Mutational analysis of a minibinder against a CHAD domain protein

The target is a CHAD domain-containing protein from Komagataeibacter, and the sequence used here may represent a single domain of it.

Target sequence: MAPTVLDKLQRRVMRRGRRISHLSPKKRHALRKSLKKLRYVASYLEALYPARAVRAYMKHCKELLQQLGKNNDTVVASTLVLDLRETHPDLAPIISAFISWNERQHRQALRSLSPAWKRLRRAPLFWHQ

Starting sequence of the 65-residue minibinder: MTEEEFDELEDKEERKEFHKNIRKAFEKFLEEEGLPEKFDELEELVDELAEKKEEYDEEFDEEDD

Structure prediction before any mutation:
Amino acid sequence: MAPTVLDKLQRRVMRRGRRISHLSPKKRHALRKSLKKLRYVASYLEALYPARAVRAYMKHCKELLQQLGKNNDTVVASTLVLDLRETHPDLAPIISAFISWNERQHRQALRSLSPAWKRLRRAPLFWHQ
Amino acid sequence: MTEEEFDELEDKEERKEFHKNIRKAFEKFLEEEGLPEKFDELEELVDELAEKKEEYDEEFDEEDD
């Protein structure tokens, strides 16, 4: 039961994370949901496995979730702030400057995704022996 | 907890994190531009972005099958 659930969740994460730097916002959201669920189930089953192995795996999950969150927030912010430029014309110059700044933040966040993804993809599966 | 209940709780947490993170982003942006005093003018914009994030998430929850 437990190994089967973890295998299902791990396979789902691996499928959804293909070409991680090129995922659409919708696909990134789906990946984040799957990864959070994998981490949640892993934490529930921690007592059944060597603590060091579970902790190492969960650290990789946490690192990737942090980078996915940063990447998602920068894209969403740029999308939404464009709408607000129309309703706040007096702020349009500073809003436009923020969009340019935020695009640089997005590119930086993309560079961190691949390393975090590789660490998780290569991590030993603690529920396999 | 059902998969739907888990997703709902995580969506709520993501909205709180978005608000916190976008606020920090504007603060950092303004600091880098040498305009930290402008944050008061942009604080309402930050709050509006957090509200719009909820509308944005509803669009994602539409069926795509």
């Amino acid at each position: 039961m437990a190994p089967t659930v973890l295998d299902k969740l791990q396979r789902r994460v691996m499928r959804r994370g293909r070409r991680i730097s090129h995922l659409s916002p919708k696909k990134r959201h789906a990946l984040r949901k799957s990864l959070k669920k994998l981490r949640y189930v892993a934490s529930y089953l921690e007592a059944l496995y060597p603590a060091r192995a579970v902790r190492a795996y969960m650290k990789h999950c946490k690192e990737l979730l942090q980078q996915l969150g940063k990447n998602n927030d920068t894209v969403v912010a740029s999308t939404l702030v464009l709408d607000l430029r129309e309703t706040h014309p007096d702020l349009a110059p500073i809003i436009s400057a923020f969009i340019s700044w935020n695009e640089r933040q997005h590119r930086q966040a993309l560079r961190s995704l691949s390393p975090a993804w590789k660490r998780l993809r290569r991590a030993p599966l603690f529920w396999h022996q | 907890m059902t998969e739907e209940e888990f997703d709902e709780l995580e969506d709520k947490e993501e909205r709180k994190e978005f608000h916190k993170n976008i606020r920090k982003a504007f603060e950092k942006f303004l600091e880098e531009e040498g305009l930290p005093e402008k944050f008061d003018e942009l604080e309402e914009l930050v709050d509006e972005l957090a509200e719009k994030k909820e509308e944005y998430d509803e669009e994602f929850d539409e069926e795509d099958d």

The site on the target is mostly helical and has two chemical characters. A basic stretch includes Lys26, Arg32, Lys33, Lys36, Lys37 and Arg39, with His29 and Tyr40 alongside. A largely hydrophobic surface includes Val76, Leu80, Val81, Leu84, Ile94, Phe98 and Trp101, and adjoins a loop bearing His88, Asp90 and Leu91. The binder meets both regions with two helices.

All structures and outcomes described here come from computation, and no affinity has been measured. Each variant is made from, and compared with, the best design so far, termed the parent.

1. The Ala25→Met/Leu35→Phe variant's predicted binding parallels that of the parent, which is retained. In the first helix, Met25 exchanges alanine's contact with target Trp101 for Asp73, Thr74 and Phe98. In the loop, Phe35 loses leucine's marginal contact with target Ile94. Together, the larger side chains redistribute contacts without evident benefit.

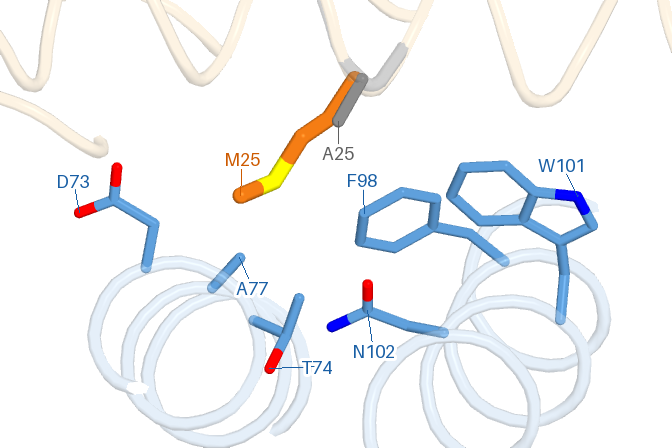
Ala25→Met near target Asp73, Thr74, Phe98 and Trp101, with the old side chain in gray, the new in orange and target residues in blue. In every panel, a dashed line is a polar contact in that particular model; only those that persist from model to model count as bonds in the text.

2. Ile22→Phe/Glu48→Leu, when placed in the parent, shifts predicted binding unfavorably. Phe22 keeps target Ala77 and adds Val81 and Phe98, while Leu48 lies against target Leu84 and His88 but cannot make glutamate's hydrogen bond to the histidine. Binder Leu30 and Leu42 also lose target Ile94, so the added hydrophobic contact may not repay the losses.

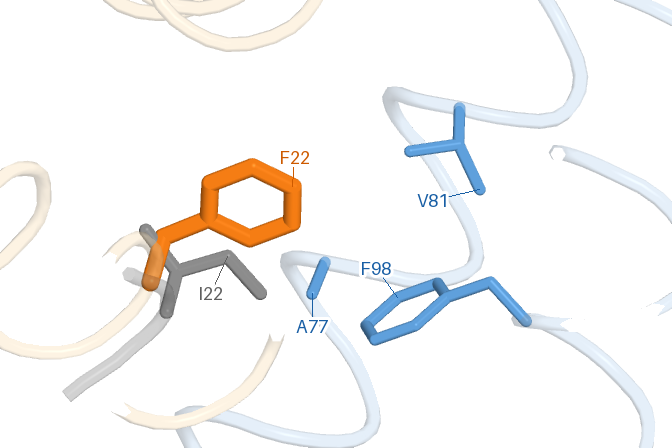
Ile22→Phe beside target Ala77, Val81 and Phe98.

3. For the Phe6→Asp/Phe26→Leu/Glu32→Lys variant, the interface is predicted to bind far worse. Phe6 rests against target Lys36, Lys37 and Tyr40, whereas Asp6 only grazes Tyr40, although its charge would seem to suit the lysines. Lys32 loses glutamate's hydrogen bond to target Trp101, and Leu26 retains target Phe98. The losses at positions 6 and 32 are plausible causes but cannot be separated.

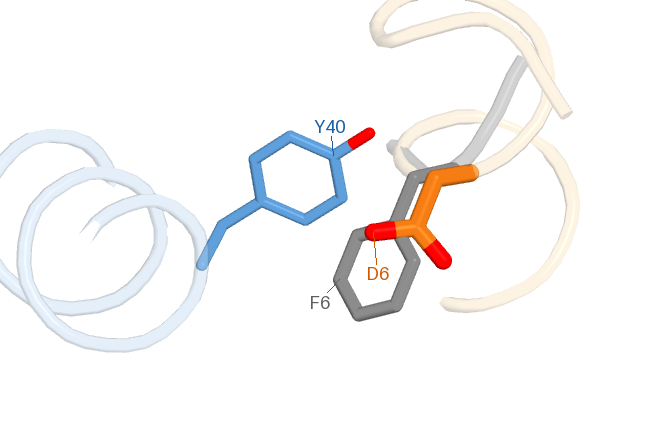
Phe6→Asp beside target Tyr40, with the old binder superimposed on the new pose.

4. With Phe26→Leu/Leu42→Ala, predicted binding goes down. Leu26 again preserves the contact with target Phe98. In the second helix, however, Ala42 gives up leucine's contact with target Leu91 and scarcely reaches Ile94. Shrinking both side chains probably leaves the hydrophobic surface less well covered.

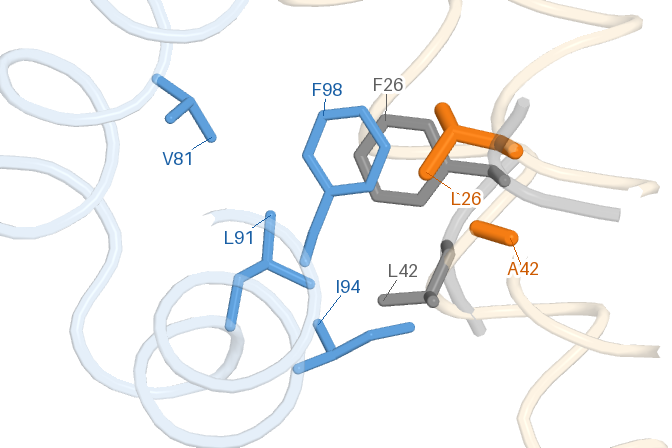
Phe26→Leu/Leu42→Ala among target Val81, Leu91, Ile94 and Phe98.

5. The Leu35→Ile/Asp64→Asn variant roughly matches the parent in computed binding and is not carried forward. Ile35, like leucine, only brushes target Ile94. Asn64 stays against target Lys26 without aspartate's salt bridge, suggesting that this charge pair near the binder's terminus contributes little.

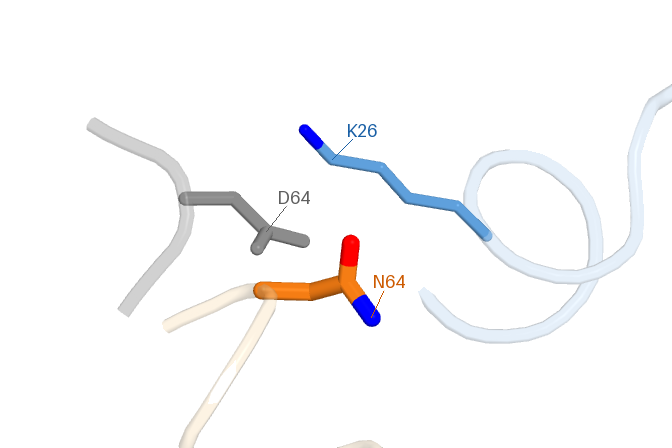
Asp64→Asn beside target Lys26, with the old binder superimposed on the new pose.

6. Introducing Glu17→Lys/Phe26→Tyr/Leu35→Ala into the parent shifts predicted binding sharply for the worse. Position 17 has no persistent target contact before or after, Ala35 loses a faint contact with target Ile94, and Tyr26 still meets target Phe98. Placing a hydroxyl in hydrophobic surroundings may be costly, but the contacts alone do not explain so large a decline.

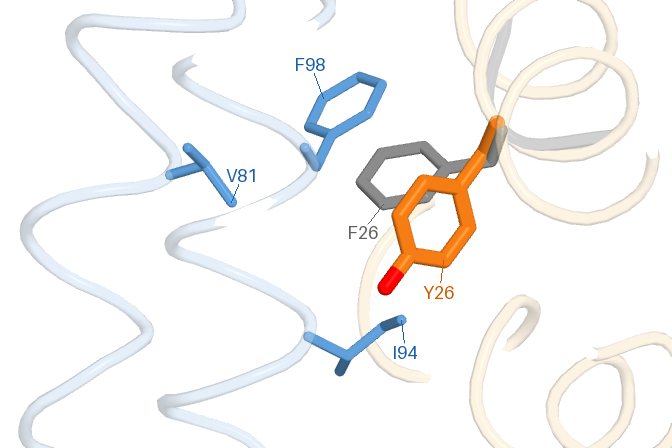
Phe26→Tyr among target Val81, Ile94 and Phe98.

7. For Glu32→Tyr/Leu45→Met/Lys52→Ile, the modelled interface binds worse. Met45 adds target Val81 to leucine's contacts with Leu84 and Ile95, and Ile52 meets target Leu80 and Leu84 as lysine does. Tyr32 remains against target Trp101 without the hydrogen bond, and binder Ala25 loses that ring. A looser fit around the tryptophan may outweigh the added hydrophobicity.

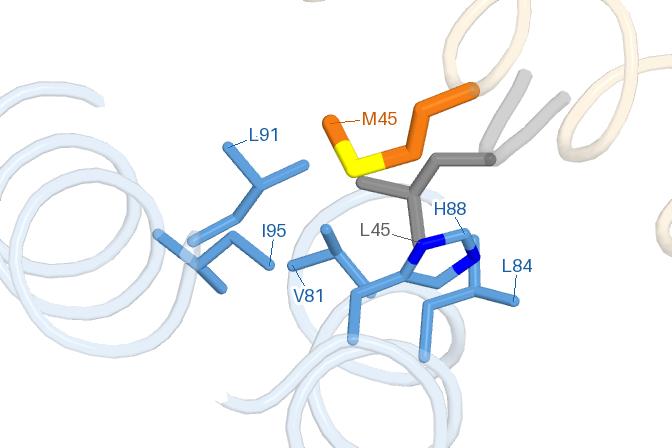
Leu45→Met among target Val81, Leu84, His88, Leu91 and Ile95.

8. With Glu14→Pro/Glu48→Arg, expected binding falls. Pro14 abolishes the salt bridge to target Arg32 and, lacking a backbone amide hydrogen, may disturb the first helix. Arg48 lies against target Leu84 but forfeits the hydrogen bond to His88, as Leu48 does in variant 2. Either mutation could be responsible.

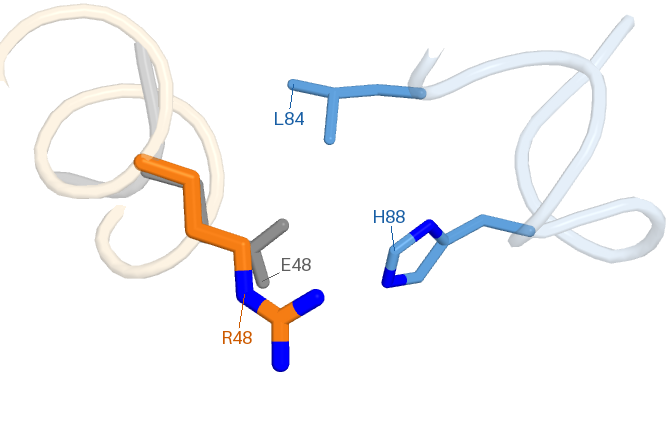
Glu48→Arg beside target Leu84 and His88.

9. The Glu3→Gln/Leu49→Val/Asp64→Glu variant is level with the parent in predicted binding, so the starting design remains in place. Gln3 touches target Lys37 but loses the salt bridges to it and Arg12, while Glu64 moves from target Lys26 to His29. Val49 keeps target Leu80 and Val81 but not Leu84. These charge pairs appear dispensable, and a smaller hydrophobic residue seems tolerable at position 49.

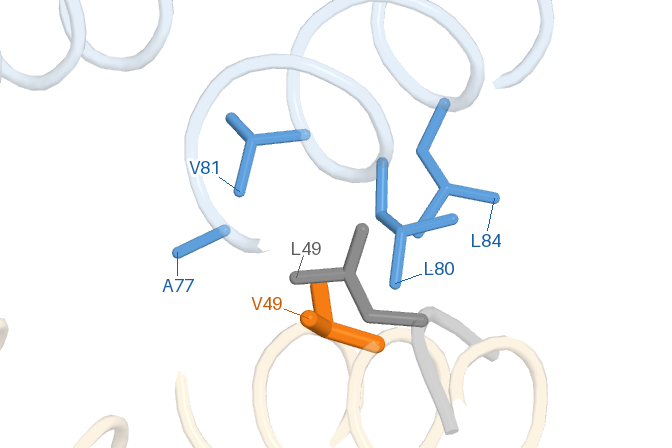
Leu49→Val among target Ala77, Leu80, Val81 and Leu84.

10. Phe6→Tyr/Phe60→Met, when placed in the parent, shifts predicted binding favorably, and this variant becomes the new parent. Tyr6 keeps target Tyr40 while leaving Lys36 and Lys37, and binder Met1 and Glu3 gain backbone hydrogen bonds to that same tyrosine. The flexible Met60 adds target His29 to phenylalanine's contacts with Pro25 and Lys26. Better seating of either end of the binder could explain the gain, which comes despite a lost salt bridge from binder Glu10 to target Lys36.

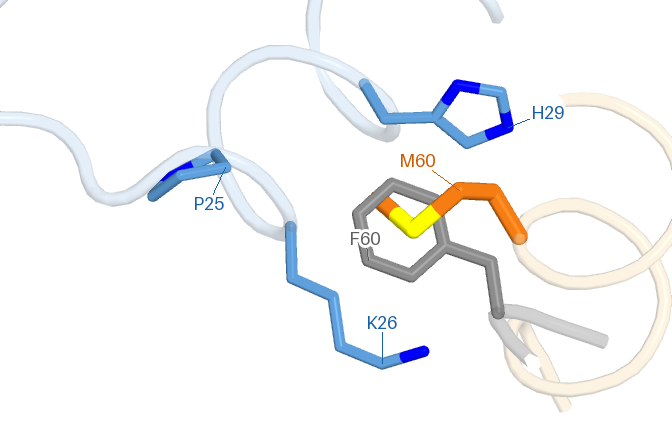
Phe60→Met beside target Pro25, Lys26 and His29.

11. For Glu3→Tyr/Leu45→Thr/Lys52→Met, the interface is predicted to bind much as before, and the parent stands. Tyr3 replaces the salt bridge to target Lys37 with nonionic contact and keeps the backbone hydrogen bond to Tyr40. Met52 preserves lysine's contacts with target Leu80 and Leu84. Thr45 retains target Leu91 but loses Leu84, His88 and Ile95, a loss that is either inexpensive or offset by the other mutations.

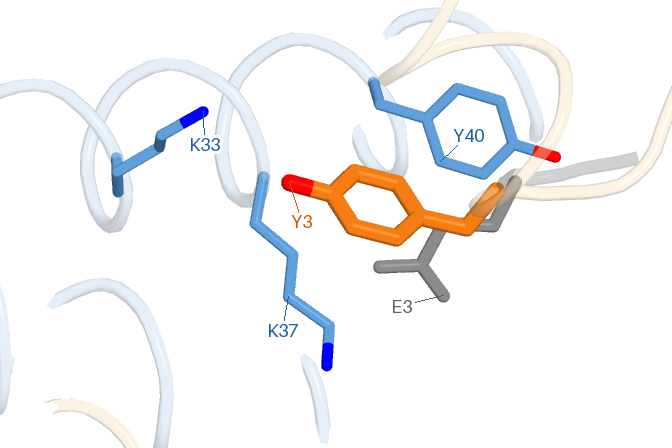
Glu3→Tyr beside target Lys33, Lys37 and Tyr40.

12. With Phe29→Leu/Leu42→Val/Asp64→Phe, predicted binding goes up, and all three mutations pass into the parent. Leu29 keeps target Ala97 and Phe98 but releases Trp101 and Ile94, the latter now met by binder Phe26, Glu33 and Leu35. Val42 settles against target Leu91, which leucine only skims in the preceding parent. Phe64 trades a salt bridge with target Lys33 for contact with His29, Ala30 and Lys33, whose nonpolar portions can accommodate a ring. Either the repacking or this new patch may supply the benefit.

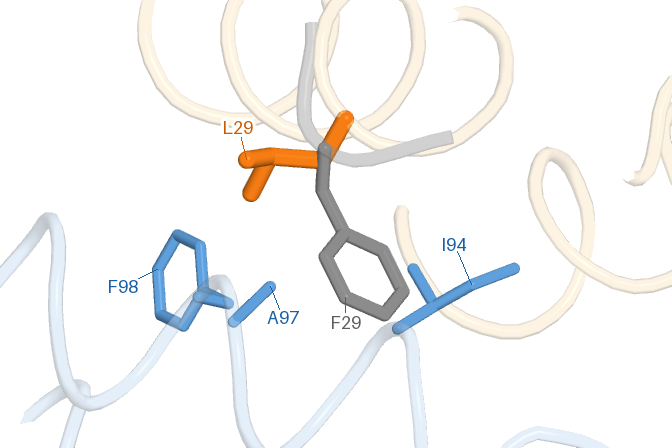
Phe29→Leu near target Ile94, Ala97 and Phe98, with the old binder superimposed on the new pose.

13. The Glu14→Asp/Glu41→Met/Leu45→Ile variant greatly underperforms the parent in predicted binding. Asp14 keeps the salt bridges to target Arg32 and Lys36, and Ile45 keeps leucine's partners. Met41 stays against target Leu91 and even removes a like charge near Asp90, although binder Lys38 loses its salt bridge to that aspartate. These changes scarcely account for the size of the decline, to which the lower helix propensities of aspartate and isoleucine may contribute.

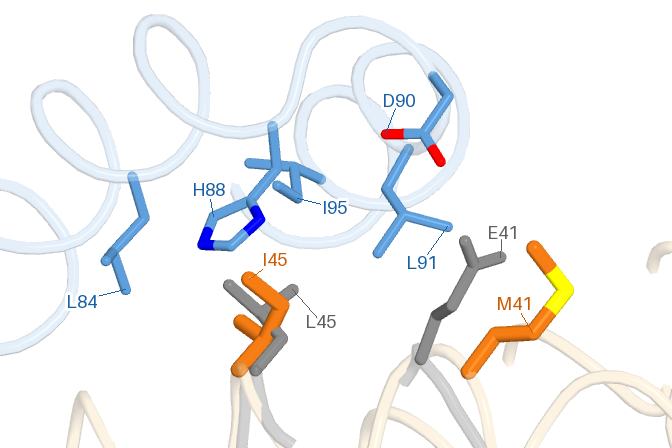
Glu41→Met/Leu45→Ile among target Leu84, His88, Asp90, Leu91 and Ile95.

14. Placing Glu3→Lys/Glu10→Tyr/Leu49→Lys in the parent shifts computed binding unfavorably. Lys3 brings positive charge beside target Lys37 and loses the backbone hydrogen bond to Tyr40, while Tyr10 touches target Arg39 without glutamate's salt bridge. Lys49 pairs with target Asp83 but abandons Val81 and Phe98. The variant plausibly suits both the basic and the hydrophobic region less well.

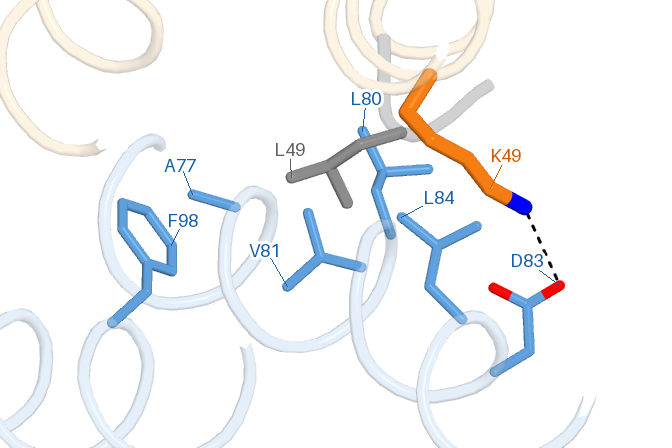
Leu49→Lys among target Leu80, Val81, Asp83, Leu84 and Phe98.

15. For Phe18→Met/Leu29→Ala, the modelled interface binds less well. Met18 keeps target Asp73 but loses Ala77. Ala29 still reaches target Ala97 and Phe98, though with much less surface than leucine, and binder Ile22 loses its contact with that phenylalanine. Reduced hydrophobic bulk along the first helix is a likely explanation.

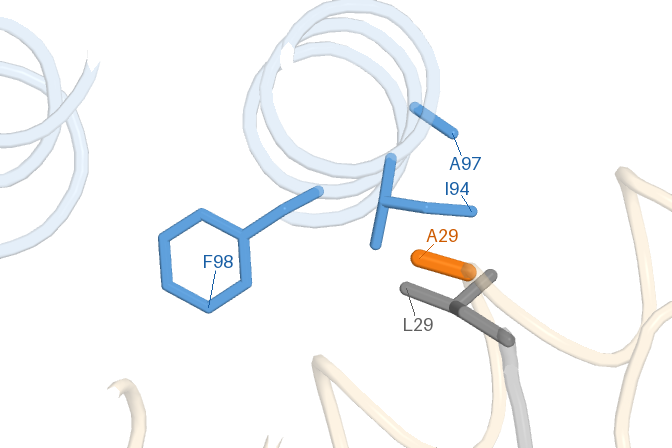
Leu29→Ala near target Ile94, Ala97 and Phe98.

16. With Glu14→Asp/Phe26→Leu, predicted binding stays about where it is, and the parent is kept. Asp14 here loses the salt bridges to target Arg32 and Lys36. Leu26 retains target Phe98 but not Ile94, which binder Leu30 and Val42 take up. This tolerance suggests that the declines in variants 3, 4 and 13 owe more to the accompanying mutations, although variants 3 and 4 have a different parent.

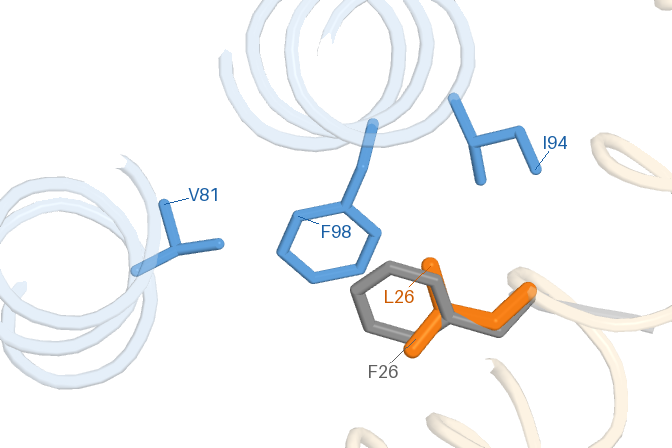
Phe26→Leu among target Val81, Ile94 and Phe98.

17. The Ala25→Val/Leu29→Val/Glu41→Phe variant falls far short of the parent in predicted binding. Val25 keeps alanine's contacts with target Phe98 and Trp101, but Val29 loses Phe98 and retains only Ala97. Phe41 disengages from target Leu91, as does binder Val42. Two β-branched residues a turn apart may strain the first helix, though their effect cannot be separated from that of Phe41.

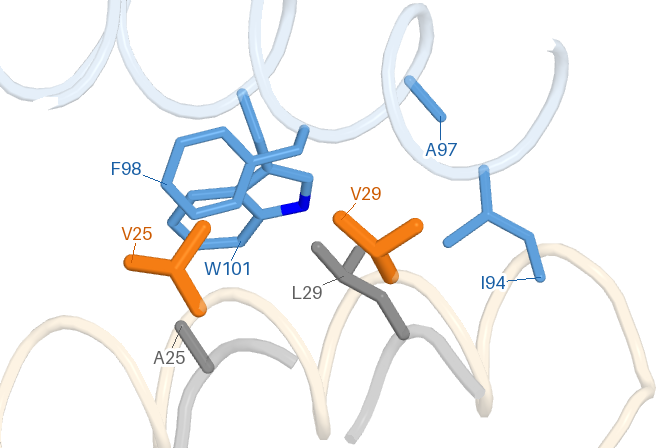
Ala25→Val/Leu29→Val among target Ile94, Ala97, Phe98 and Trp101.

18. Glu14→Asp/Leu29→Phe/Tyr56→Phe, when introduced into the parent, moves predicted binding downward. Asp14 preserves its salt bridges, and the restored Phe29 regains target Ile94 and Trp101. Phe56, lacking the hydroxyl, loses tyrosine's contact with target Val76, and binder Glu3 leaves target Tyr40. Broader contact at position 29 thus does not ensure a gain, although no single mutation can be blamed.

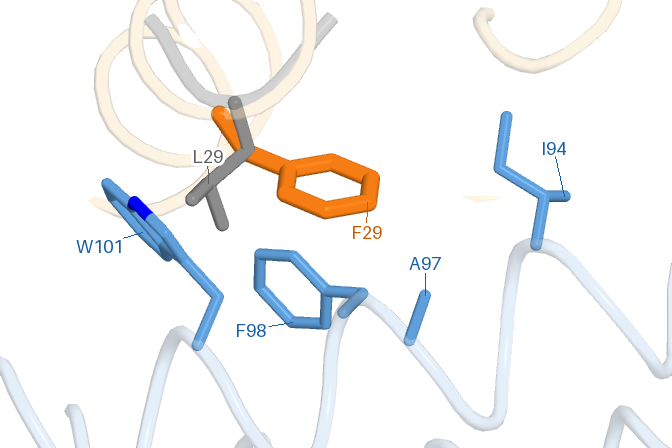
Leu29→Phe among target Ile94, Ala97, Phe98 and Trp101, with the old binder superimposed on the new pose.

The best design overall is variant 12, which carries Phe6→Tyr/Phe29→Leu/Leu42→Val/Phe60→Met/Asp64→Phe relative to the start. It is predicted to bind better than the starting design, and its interface is modelled with confidence.

Final sequence: MTEEEYDELEDKEERKEFHKNIRKAFEKLLEEEGLPEKFDEVEELVDELAEKKEEYDEEMDEEFD

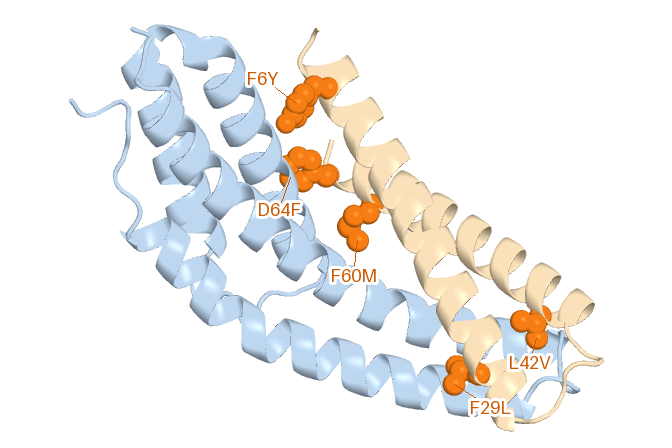
The final complex, with the target in pale blue, the binder in pale orange and side chains that differ from the start as orange spheres.

The predictions favor a binder that covers the target's hydrophobic surface with well-fitted side chains, since extra bulk alone brings no reliable gain. Binder Ile22, Ala25, Phe26 and Leu29 surround target Phe98, and binder Phe18 covers target Ala77. From the second helix, Val42, Leu45, Leu49, Lys52 and Tyr56 line the target from Leu91 to Val76. Leucine at 26, threonine at 45 and valine at 49 appear tolerated. Near the target loop, the favored design keeps binder Glu48 hydrogen-bonded to target His88 and binder Lys38 paired with target Asp90.

Along the basic stretch, the predictions favor an acidic binder face formed by Asp7, Glu10, Asp11 and Glu14, although individual salt bridges can be spared. They also favor binder Tyr6 against target Tyr40, and nonpolar Met60 and Phe64 around target His29, each introduced together with other mutations.

The predictions disfavor variants carrying aspartate at binder position 6, proline at 14, tyrosine at 26, alanine or valine at 29, alanine at 42 or lysine at 49, as well as those replacing binder Glu32, Glu41 or Glu48. Because none of these mutations is tested alone, each is a provisional warning.